# Designing a minibinder against a Chloroflexota nitroreductase

The target is a nitroreductase from unclassified Chloroflexota, possibly a single domain of it.

Target sequence: MEDELVASGRFVRIEARGERTGLARRVTVGFVEDDEGPPGALLVAAGSSDTAWARNLVADPACRVRIGDRSFDAVAEPLEPAEHARAIRGLILRYGTPAEGLGHGPSFRLRPVAESTR

Starting binder: SEEEELEDRYMLELLLRIARRLRRRPLSREERRDLLIEEFGGAGFFLFSPFVRRFARRNPSPEVSRVVRRLRRSGAAARDTVAFVRLVARRQ

Predicted starting complex, target first:
């Protein structure tokens, strides 16, 4: 099921290092494109500051992002308040009103990083 | 729409997974809260409210109305979310 959501292009998979374990952890989340950021940057938000994937990105912002057929390395940057508000409005427009009683967590820009390979 | 159907299938699987965890053993209040935060921390955060609305529309009954009303009045408080999860699981 999560694979179908990611393959559709409507959701993104984030793979990041676990805060406590150091092992890869994966989550599927909603996103919007960051029109004010670097090309290819995405904006994501967590439902709670206690959410494991958000805590992992605060601890180690390096992550791997997958959307549809595309994958890239990224750095997760916490959003400033105005950027957060913009991201939340975009997510509501795209997915609908969130479940407010489940909490309000941090938000991030997933900034693609250049990859050099030989 | 096809997108709504995919999203509702995802939410149903998520809610049924929570229901299975709840049946496996008694969970404390704190454990239930942590389970909900974990499960709703991703895509479920945004997909839950639309699912509740569509579920209520497809399943009209006094019980569904009471559970959904309480859920909405509490802003999806953990106790009421668990009640909704159990309602959904019973109707499968």
């Amino acid at each position: 099921m999560e694979d179908e959501l990611v393959a559709s292009g409507r959701f993104v998979r984030i793979e990041a290092r676990g805060e406590r374990t150091g092992l890869a952890r994966r989550v599927t989340v909603g996103f919007v494109e960051d029109d004010e950021g670097p090309p290819g940057a995405l904006l994501v938000a967590a439902g709670s500051s206690d959410t494991a994937w958000a805590r992992n990105l605060v601890a180690d912002p390096a992550c791997r992002v997958r959307i549809g057929d595309r994958s890239f390395d990224a750095v997760a940057e916490p959003l400033e308040p105005a950027e957060h508000a913009r991201a939340i409005r975009g997510l509501i427009l795209r997915y609908g009103t969130p479940a407010e009683g489940l909490g309000h967590g941090p938000s991030f820009r997933l900034r693609p990083v250049a990859e050099s390979t030989r | 729409s096809e997108e709504e159907e995919l999203e509702d299938r995802y939410m149903l699987e998520l809610l049924l997974r929570i229901a299975r965890r709840l049946r496996r053993r008694p969970l404390s209040r704190e454990e239930r809260r942590d389970l909900l935060i974990e499960e709703f921390g991703g895509a479920g955060f945004f997909l839950f409210s639309p699912f509740v609305r569509r579920f209520a529309r497809r399943n009209p009954s006094p019980e569904v109305s009471r559970v959904v009303r309480r859920l909405r009045r509490s802003g999806a408080a953990a106790r009421d979310t668990v009640a909704f999860v159990r309602l959904v699981a019973r109707r499968q």

Every structure and binding outcome described here is a computed prediction, not a measurement.

## Round 1

The starting binder is the first template, the best design so far. Its Phe45, in helix 2, rests against target Gly47, Pro98 and Leu102. Does predicted binding get worse or better with Phe45→Gln?

Prediction: Better, most likely, and this becomes the template. Gln45 hydrogen-bonds to the backbone of target Ala45 and Gly47, and its own backbone bonds to that of target Ala99. Binder Phe46 also gains target Phe11 and Leu102. An amide can probably satisfy exposed backbone groups that a phenyl ring only covers.

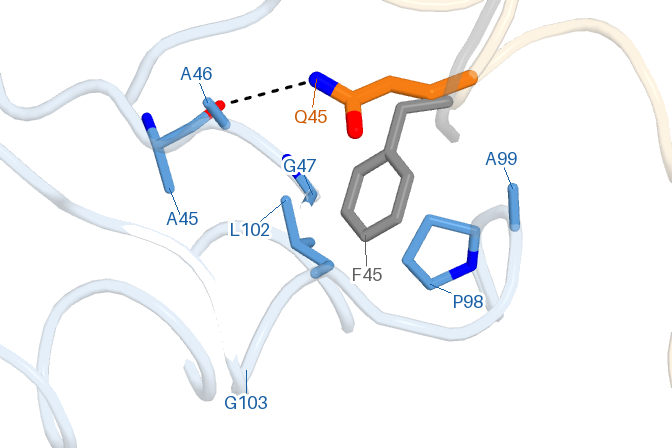
Phe45→Gln near target Ala45, Gly47, Ala99 and Leu102, with the old side chain gray, the new one orange and target residues blue. Only one of the repeated predictions is pictured each time, with dashes for its possible hydrogen bonds; the text follows the consensus of the predictions, so the two can differ.

## Round 2

Binder Leu6, in helix 1, touches target Glu4 and Leu5, while Glu38, in helix 2, has no steady partner. Does Leu6→Ile/Glu38→Asp strengthen predicted binding?

Prediction: Yes, and both mutations are kept. Ile6 has the same partners, and the shorter Asp38 hydrogen-bonds to the backbone of target Ala52. Binder Leu47 picks up target Leu5, while Phe46 loses target Phe11. The new bond may help, but neither mutation can be credited alone.

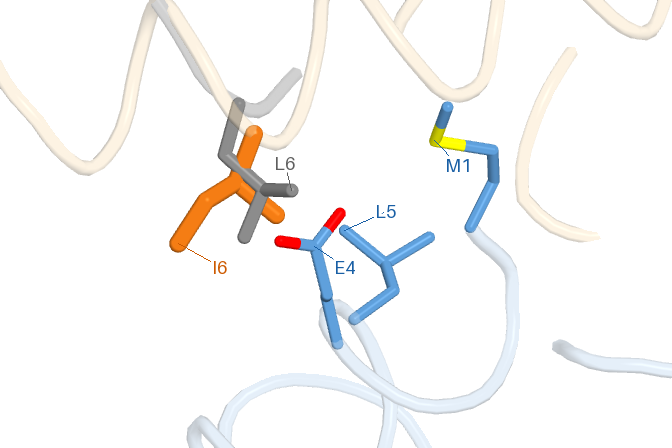
Leu6→Ile beside target Met1, Glu4 and Leu5.

## Round 3

Binder Phe46, in helix 2, lies against target Leu91, Tyr95, Pro98 and Leu102. Rate Phe46→Leu: helps, hurts, or neutral?

Prediction: It helps and joins the template. Leu46 contacts target Tyr95, Pro98 and Ala99, while binder Gln45 gains target Leu102 and loses its bond to target Ala45. A smaller hydrophobic side chain may settle more easily against this helical patch.

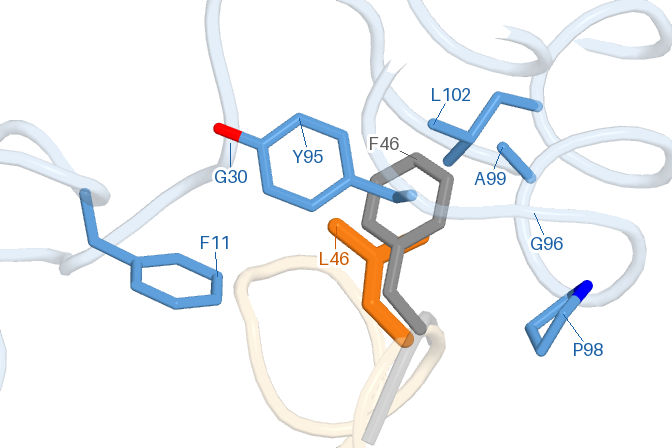
Phe46→Leu with target Tyr95, Pro98, Ala99 and Leu102.

## Round 4

Binder Leu47, in helix 2, touches target Leu5 and Phe11. Does Leu47→Met impair predicted binding?

Prediction: Yes, so Leu47 stays. Met47 keeps both partners and binder Leu46 gains target Phe11, so the contacts do not explain the decline. Branched leucine may fit more snugly than flexible methionine.

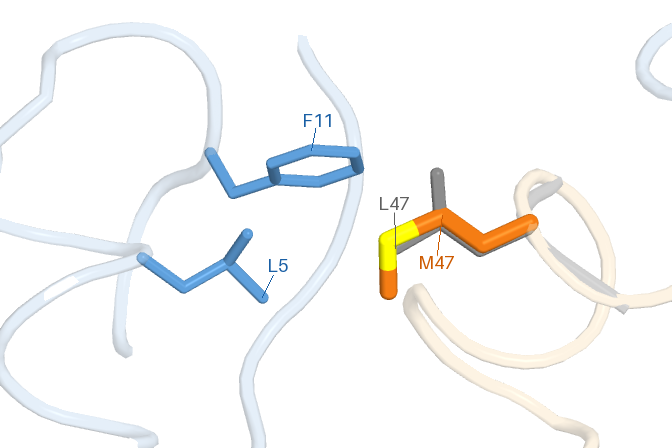
Leu47→Met beside target Leu5 and Phe11.

## Round 5

Binder Ile6 contacts target Glu4 and Leu5. Ala43, in helix 2, nestles against target Phe11 and Thr28 and forms a backbone-to-backbone hydrogen bond with that threonine. Is Ile6→Leu/Ala43→Ser expected to bind worse or better?

Prediction: Much worse, and both mutations are dropped. No reliable binding arrangement emerges. Earlier templates tolerated Leu6, so suspicion falls on the serine hydroxyl in a nonpolar spot, though this pair cannot prove it.

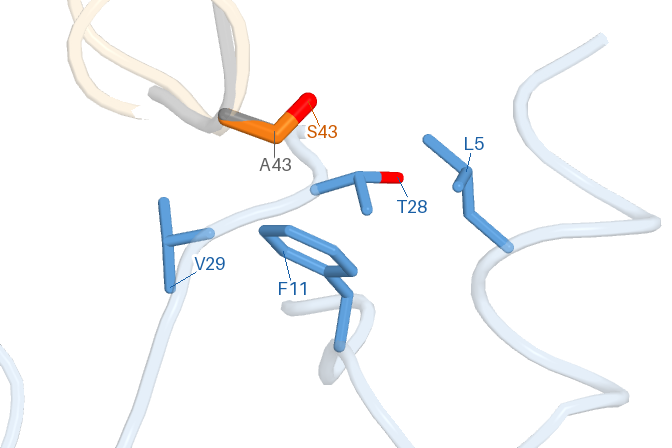
Ala43→Ser near target Phe11, Thr28 and Val29.

## Round 6

Binder Glu13, in helix 1, touches target Met1. Does Glu13→Val strengthen predicted binding?

Prediction: No, it stays about the same, and the template keeps Glu13. Valine also touches target Met1, suggesting that this contact at the chain's end depends little on charge.

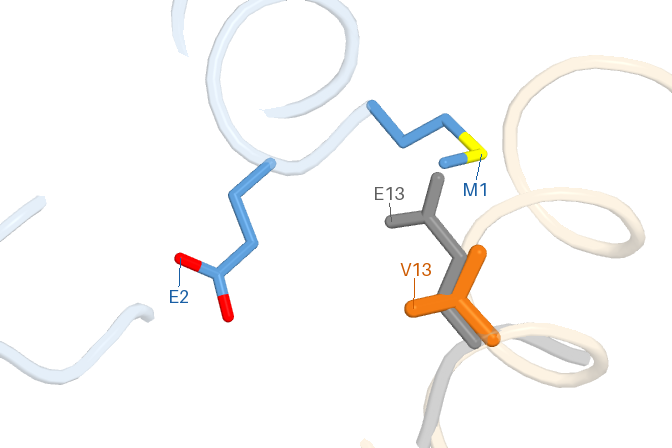
Glu13→Val beside target Met1 and Glu2.

## Round 7

Binder Gly41, in helix 2, hydrogen-bonds through its backbone to target Trp53. Would Gly41→Ile help, hurt, or be neutral?

Prediction: It hurts badly and is discarded. Ile41 has no steady partner, binder Arg33 loses its salt bridge to target Asp50, and Gln45 loses target Leu102. A branched side chain probably prevents the close approach that glycine allows.

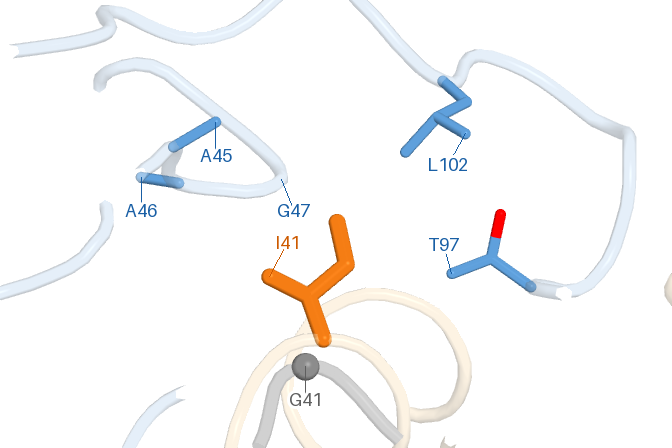
Gly41→Ile near target Ala45, Gly47 and Leu102, with the old binder laid onto the new pose.

## Round 8

Binder Glu13 touches target Met1, Ala43 meets target Phe11 and Thr28, and Leu47 meets target Leu5 and Phe11. Does Glu13→Gln/Ala43→Gly/Leu47→Lys impair predicted binding?

Prediction: Yes, severely, and none is kept. The binder cannot be placed with confidence. Losing the alanine methyl and putting a charge beside target Phe11 are both plausible causes, but their effects cannot be separated.

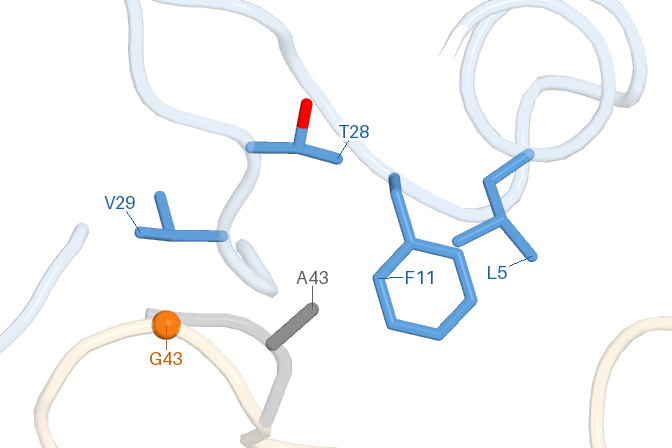
Ala43→Gly near target Leu5, Phe11 and Thr28.

## Round 9

In binder helix 1, Glu3 grazes target Arg10, and Tyr10 contacts target Glu2 and Leu5. In helix 2, Ile37 rests on target Asp50. Does predicted binding get worse or better with Glu3→Asp/Tyr10→Trp/Ile37→Arg?

Prediction: Better, most likely, and all three enter the template. Asp3 still only grazes target Arg10, and Trp10 keeps target Leu5 but not Glu2. Arg37 lies against target Asp50 and hydrogen-bonds to its backbone, while binder Arg33 loses its salt bridge there. Arginine plausibly suits this acidic loop, though the gain belongs to the trio.

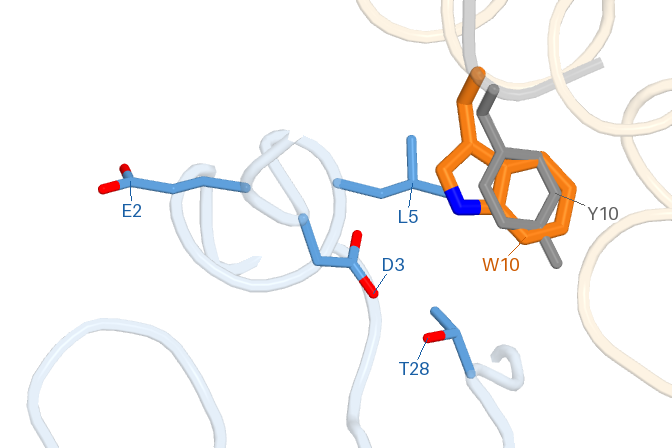
Tyr10→Trp with target Glu2, Asp3, Leu5 and Thr28.

## Round 10

Binder Ala43 sits against target Phe11 and the strand residue Thr28. Does Ala43→Phe strengthen predicted binding?

Prediction: No, it becomes far weaker, so Ala43 stays. No dependable complex is found. The ring is probably too large for a site where the two backbones must come close enough to hydrogen-bond.

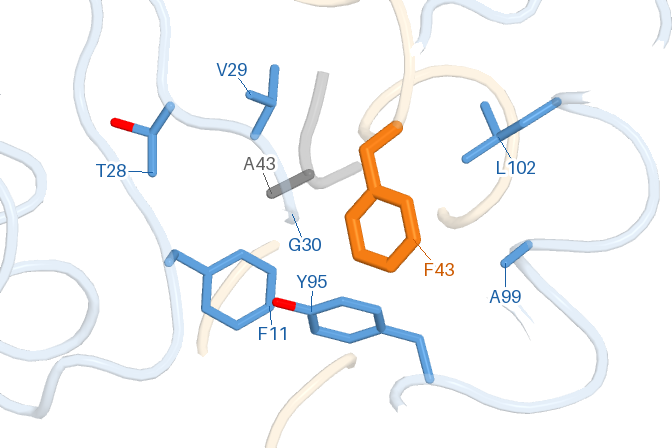
Ala43→Phe amid target Phe11, Thr28, Val29 and Tyr95.

## Round 11

Binder Arg9, in helix 1, forms a salt bridge with target Glu4. Rate Arg9→Gly: helps, hurts, or neutral?

Prediction: It hurts greatly and is dropped. Gly9 makes no lasting contact, although binder Glu7 now touches target Phe11. The lost charge pair is the likely cause, and glycine may also loosen the helix.

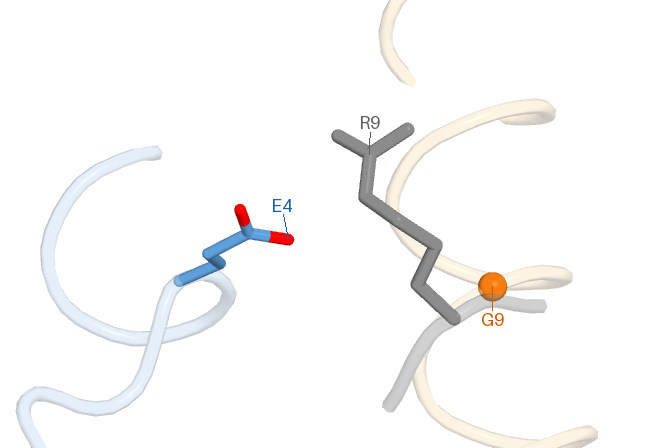
Arg9→Gly opposite target Glu4.

## Round 12

Binder Ala43 and Leu47 share target Phe11, and also touch target Thr28 and Leu5, respectively. Does Ala43→His/Leu47→Phe impair predicted binding?

Prediction: Yes, severely, and the template stands. The binder's position becomes uncertain. Two added rings probably crowd target Phe11, although either might be enough.

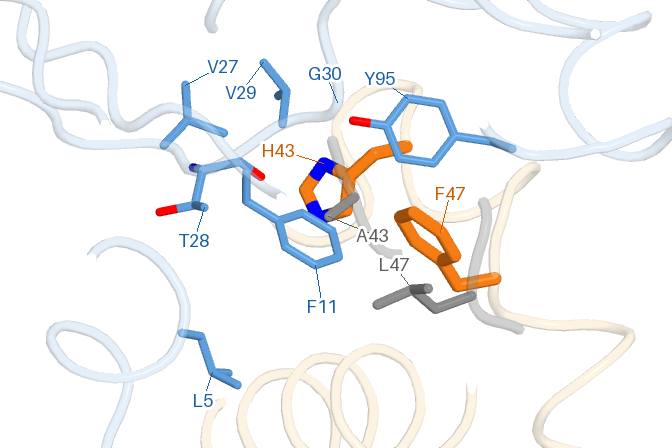
Ala43→His/Leu47→Phe around target Leu5, Phe11 and Thr28.

## Round 13

In the current template, binder Gln45 rests on target Leu102. Is Gln45→Pro expected to bind worse or better?

Prediction: Much worse, so Gln45 remains. No credible bound arrangement is found. Proline lacks both the side-chain amide and a backbone NH, and may distort helix 2 amid its main contacts.

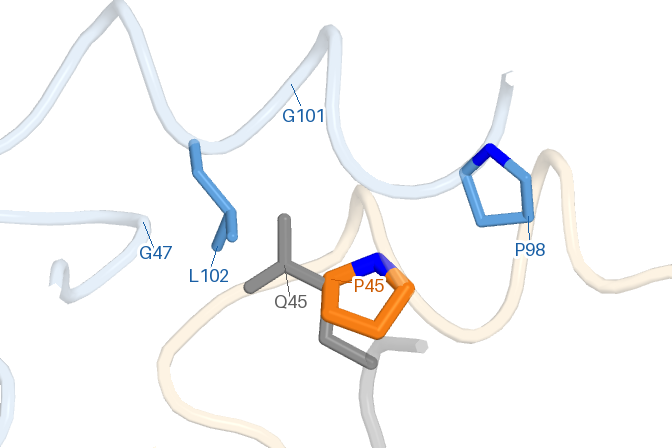
Gln45→Pro near target Gly47, Pro98 and Leu102.

## Round 14

Binder Asp38 now only brushes target Ala52, Ala43 meets target Phe11 and Thr28, and Gln45 touches target Leu102. Does Asp38→Glu/Ala43→Gly/Gln45→Asn strengthen predicted binding?

Prediction: No, it falls sharply, and all three are discarded. The complex cannot be modelled reliably. Earlier templates tolerated Glu38, so the missing methyl at 43 or the shorter reach at 45 seems likelier to be responsible.

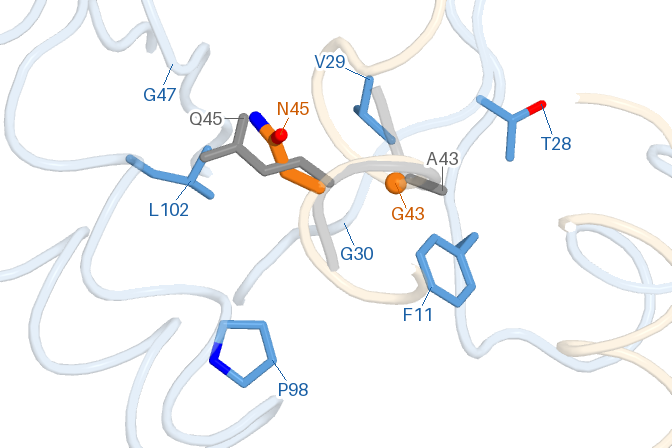
Ala43→Gly/Gln45→Asn with target Phe11, Thr28, Gly47 and Leu102.

## Round 15

Binder Leu47 covers target Leu5 and Phe11. Would Leu47→Glu help, hurt, or be neutral?

Prediction: It hurts badly and is not kept. The binder finds no convincing placement. Burying a carboxylate against two hydrophobic residues probably costs far more than the milder change to methionine did.

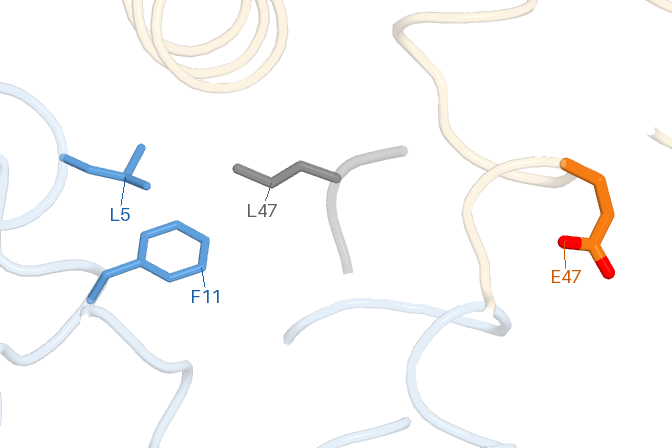
Leu47→Glu beside target Leu5 and Phe11, with the variant laid onto the earlier design's pose.

## Round 16

Binder Leu46 contacts target Tyr95, Pro98 and Ala99. Does Leu46→Phe impair predicted binding?

Prediction: Yes, greatly, so Leu46 stays. The ring reaches target Phe11, Val29, Gly30, Leu91, Tyr95 and Leu102, and binder Trp10 gains target Met1. However, target Pro98 and Ala99 slip away from position 46, and binder Arg37 loses its bond to target Asp50. As in round 3, leucine is favored, perhaps because the ring shifts the whole helix.

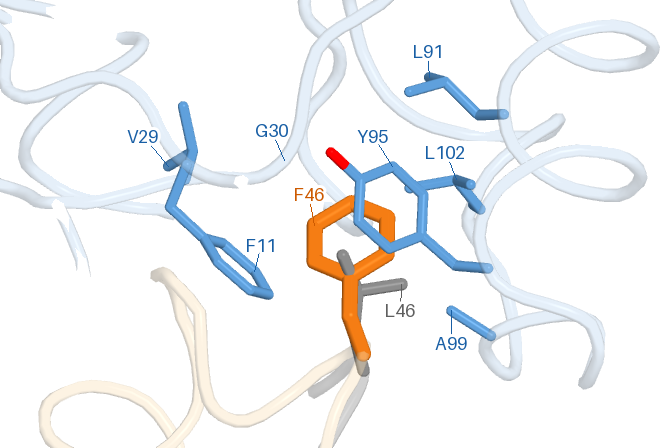
Leu46→Phe among target Phe11, Val29, Leu91, Tyr95 and Leu102.

## Round 17

Binder Ile6 touches target Glu4 and Leu5, and the Gly41 backbone bonds to target Trp53. Does predicted binding get worse or better with Ile6→Leu/Gly41→Asn?

Prediction: Much worse, and neither mutation is kept. Leu6 retains both partners, and Asn41 preserves the bond while pressing on target Thr51 and Trp53. Yet binder Arg37 loses its bond to target Asp50, and Leu47 loses target Leu5. Given round 7, a side chain at 41 may displace the binder, though Leu6 could contribute.

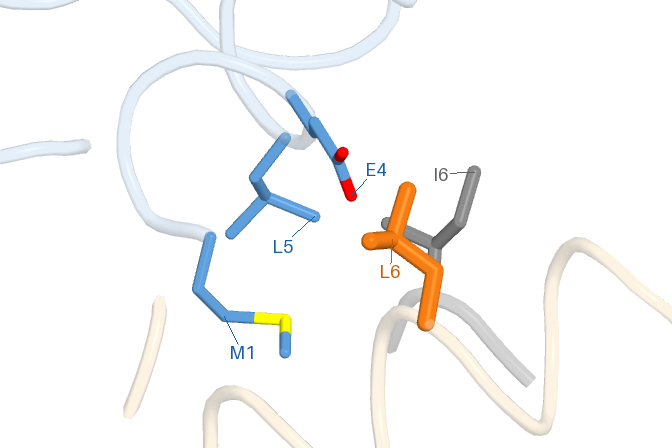
Ile6→Leu beside target Met1, Glu4 and Leu5.

## Round 18

Binder Gly42, in helix 2, lightly brushes target Val27, Thr28, Val29 and Trp53. Does Gly42→Arg strengthen predicted binding?

Prediction: No, it becomes far weaker, and Gly42 stays. No trustworthy complex emerges. Those faint contacts probably mark a tight space with no room for a long, charged side chain.

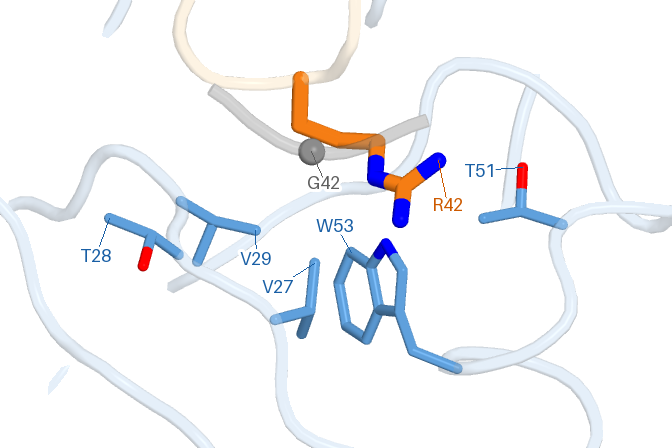
Gly42→Arg near target Val27, Thr28, Val29 and Trp53.

## Round 19

Binder Arg9 pairs with target Glu4. Rate Arg9→Asn: helps, hurts, or neutral?

Prediction: It hurts greatly and is discarded. Asn9 has no steady partner, and binder Trp10 gaining target Glu2 does not compensate. Like glycine, asparagine lacks the reach and charge for the salt bridge, which probably explains both results.

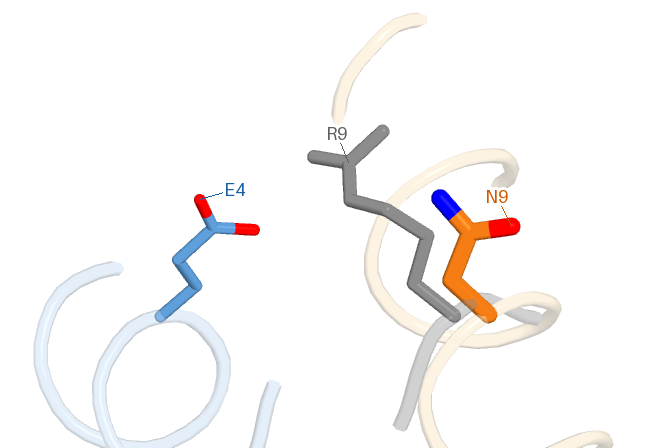
Arg9→Asn opposite target Glu4.

## The best design

The round 9 template is best overall, with a confidently modelled interface and far better predicted binding than the starting binder. It carries Glu3→Asp/Leu6→Ile/Tyr10→Trp/Ile37→Arg/Glu38→Asp/Phe45→Gln/Phe46→Leu.

Final binder: SEDEEIEDRWMLELLLRIARRLRRRPLSREERRDLLRDEFGGAGQLLFSPFVRRFARRNPSPEVSRVVRRLRRSGAAARDTVAFVRLVARRQ

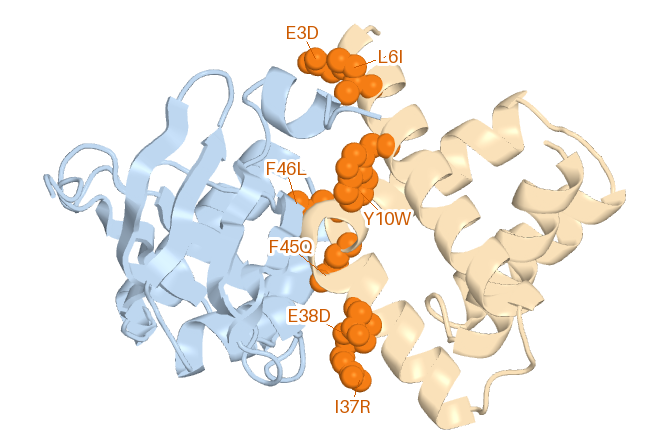
The final complex, with the target pale blue, the binder pale orange and side chains that differ from the start as orange spheres.

## What this target wants

The predictions favor a compact stretch of binder helix 2: Gly41 bonding to target Trp53, Gly42 beside the target strand, and Ala43 against target Phe11 and Thr28. Next come polar Gln45 by target Leu102, Leu46 on target Tyr95, Pro98 and Ala99, and Leu47 on target Leu5 and Phe11.

Around this core, they favor a long, positive side chain at binder position 9 for target Glu4. The best design also pairs binder Glu7 with target Arg10, sets hydrophobic Ile6 and Trp10 on target Leu5, and places Arg37 at target Asp50, though none of these was tested alone.

The predictions argue against added bulk at binder positions 41 to 43, proline at 45, phenylalanine at 46, charge at 47 and loss of the salt bridge at 9. Extra contacts appear to be worth little if they disturb the close fit of helix 2.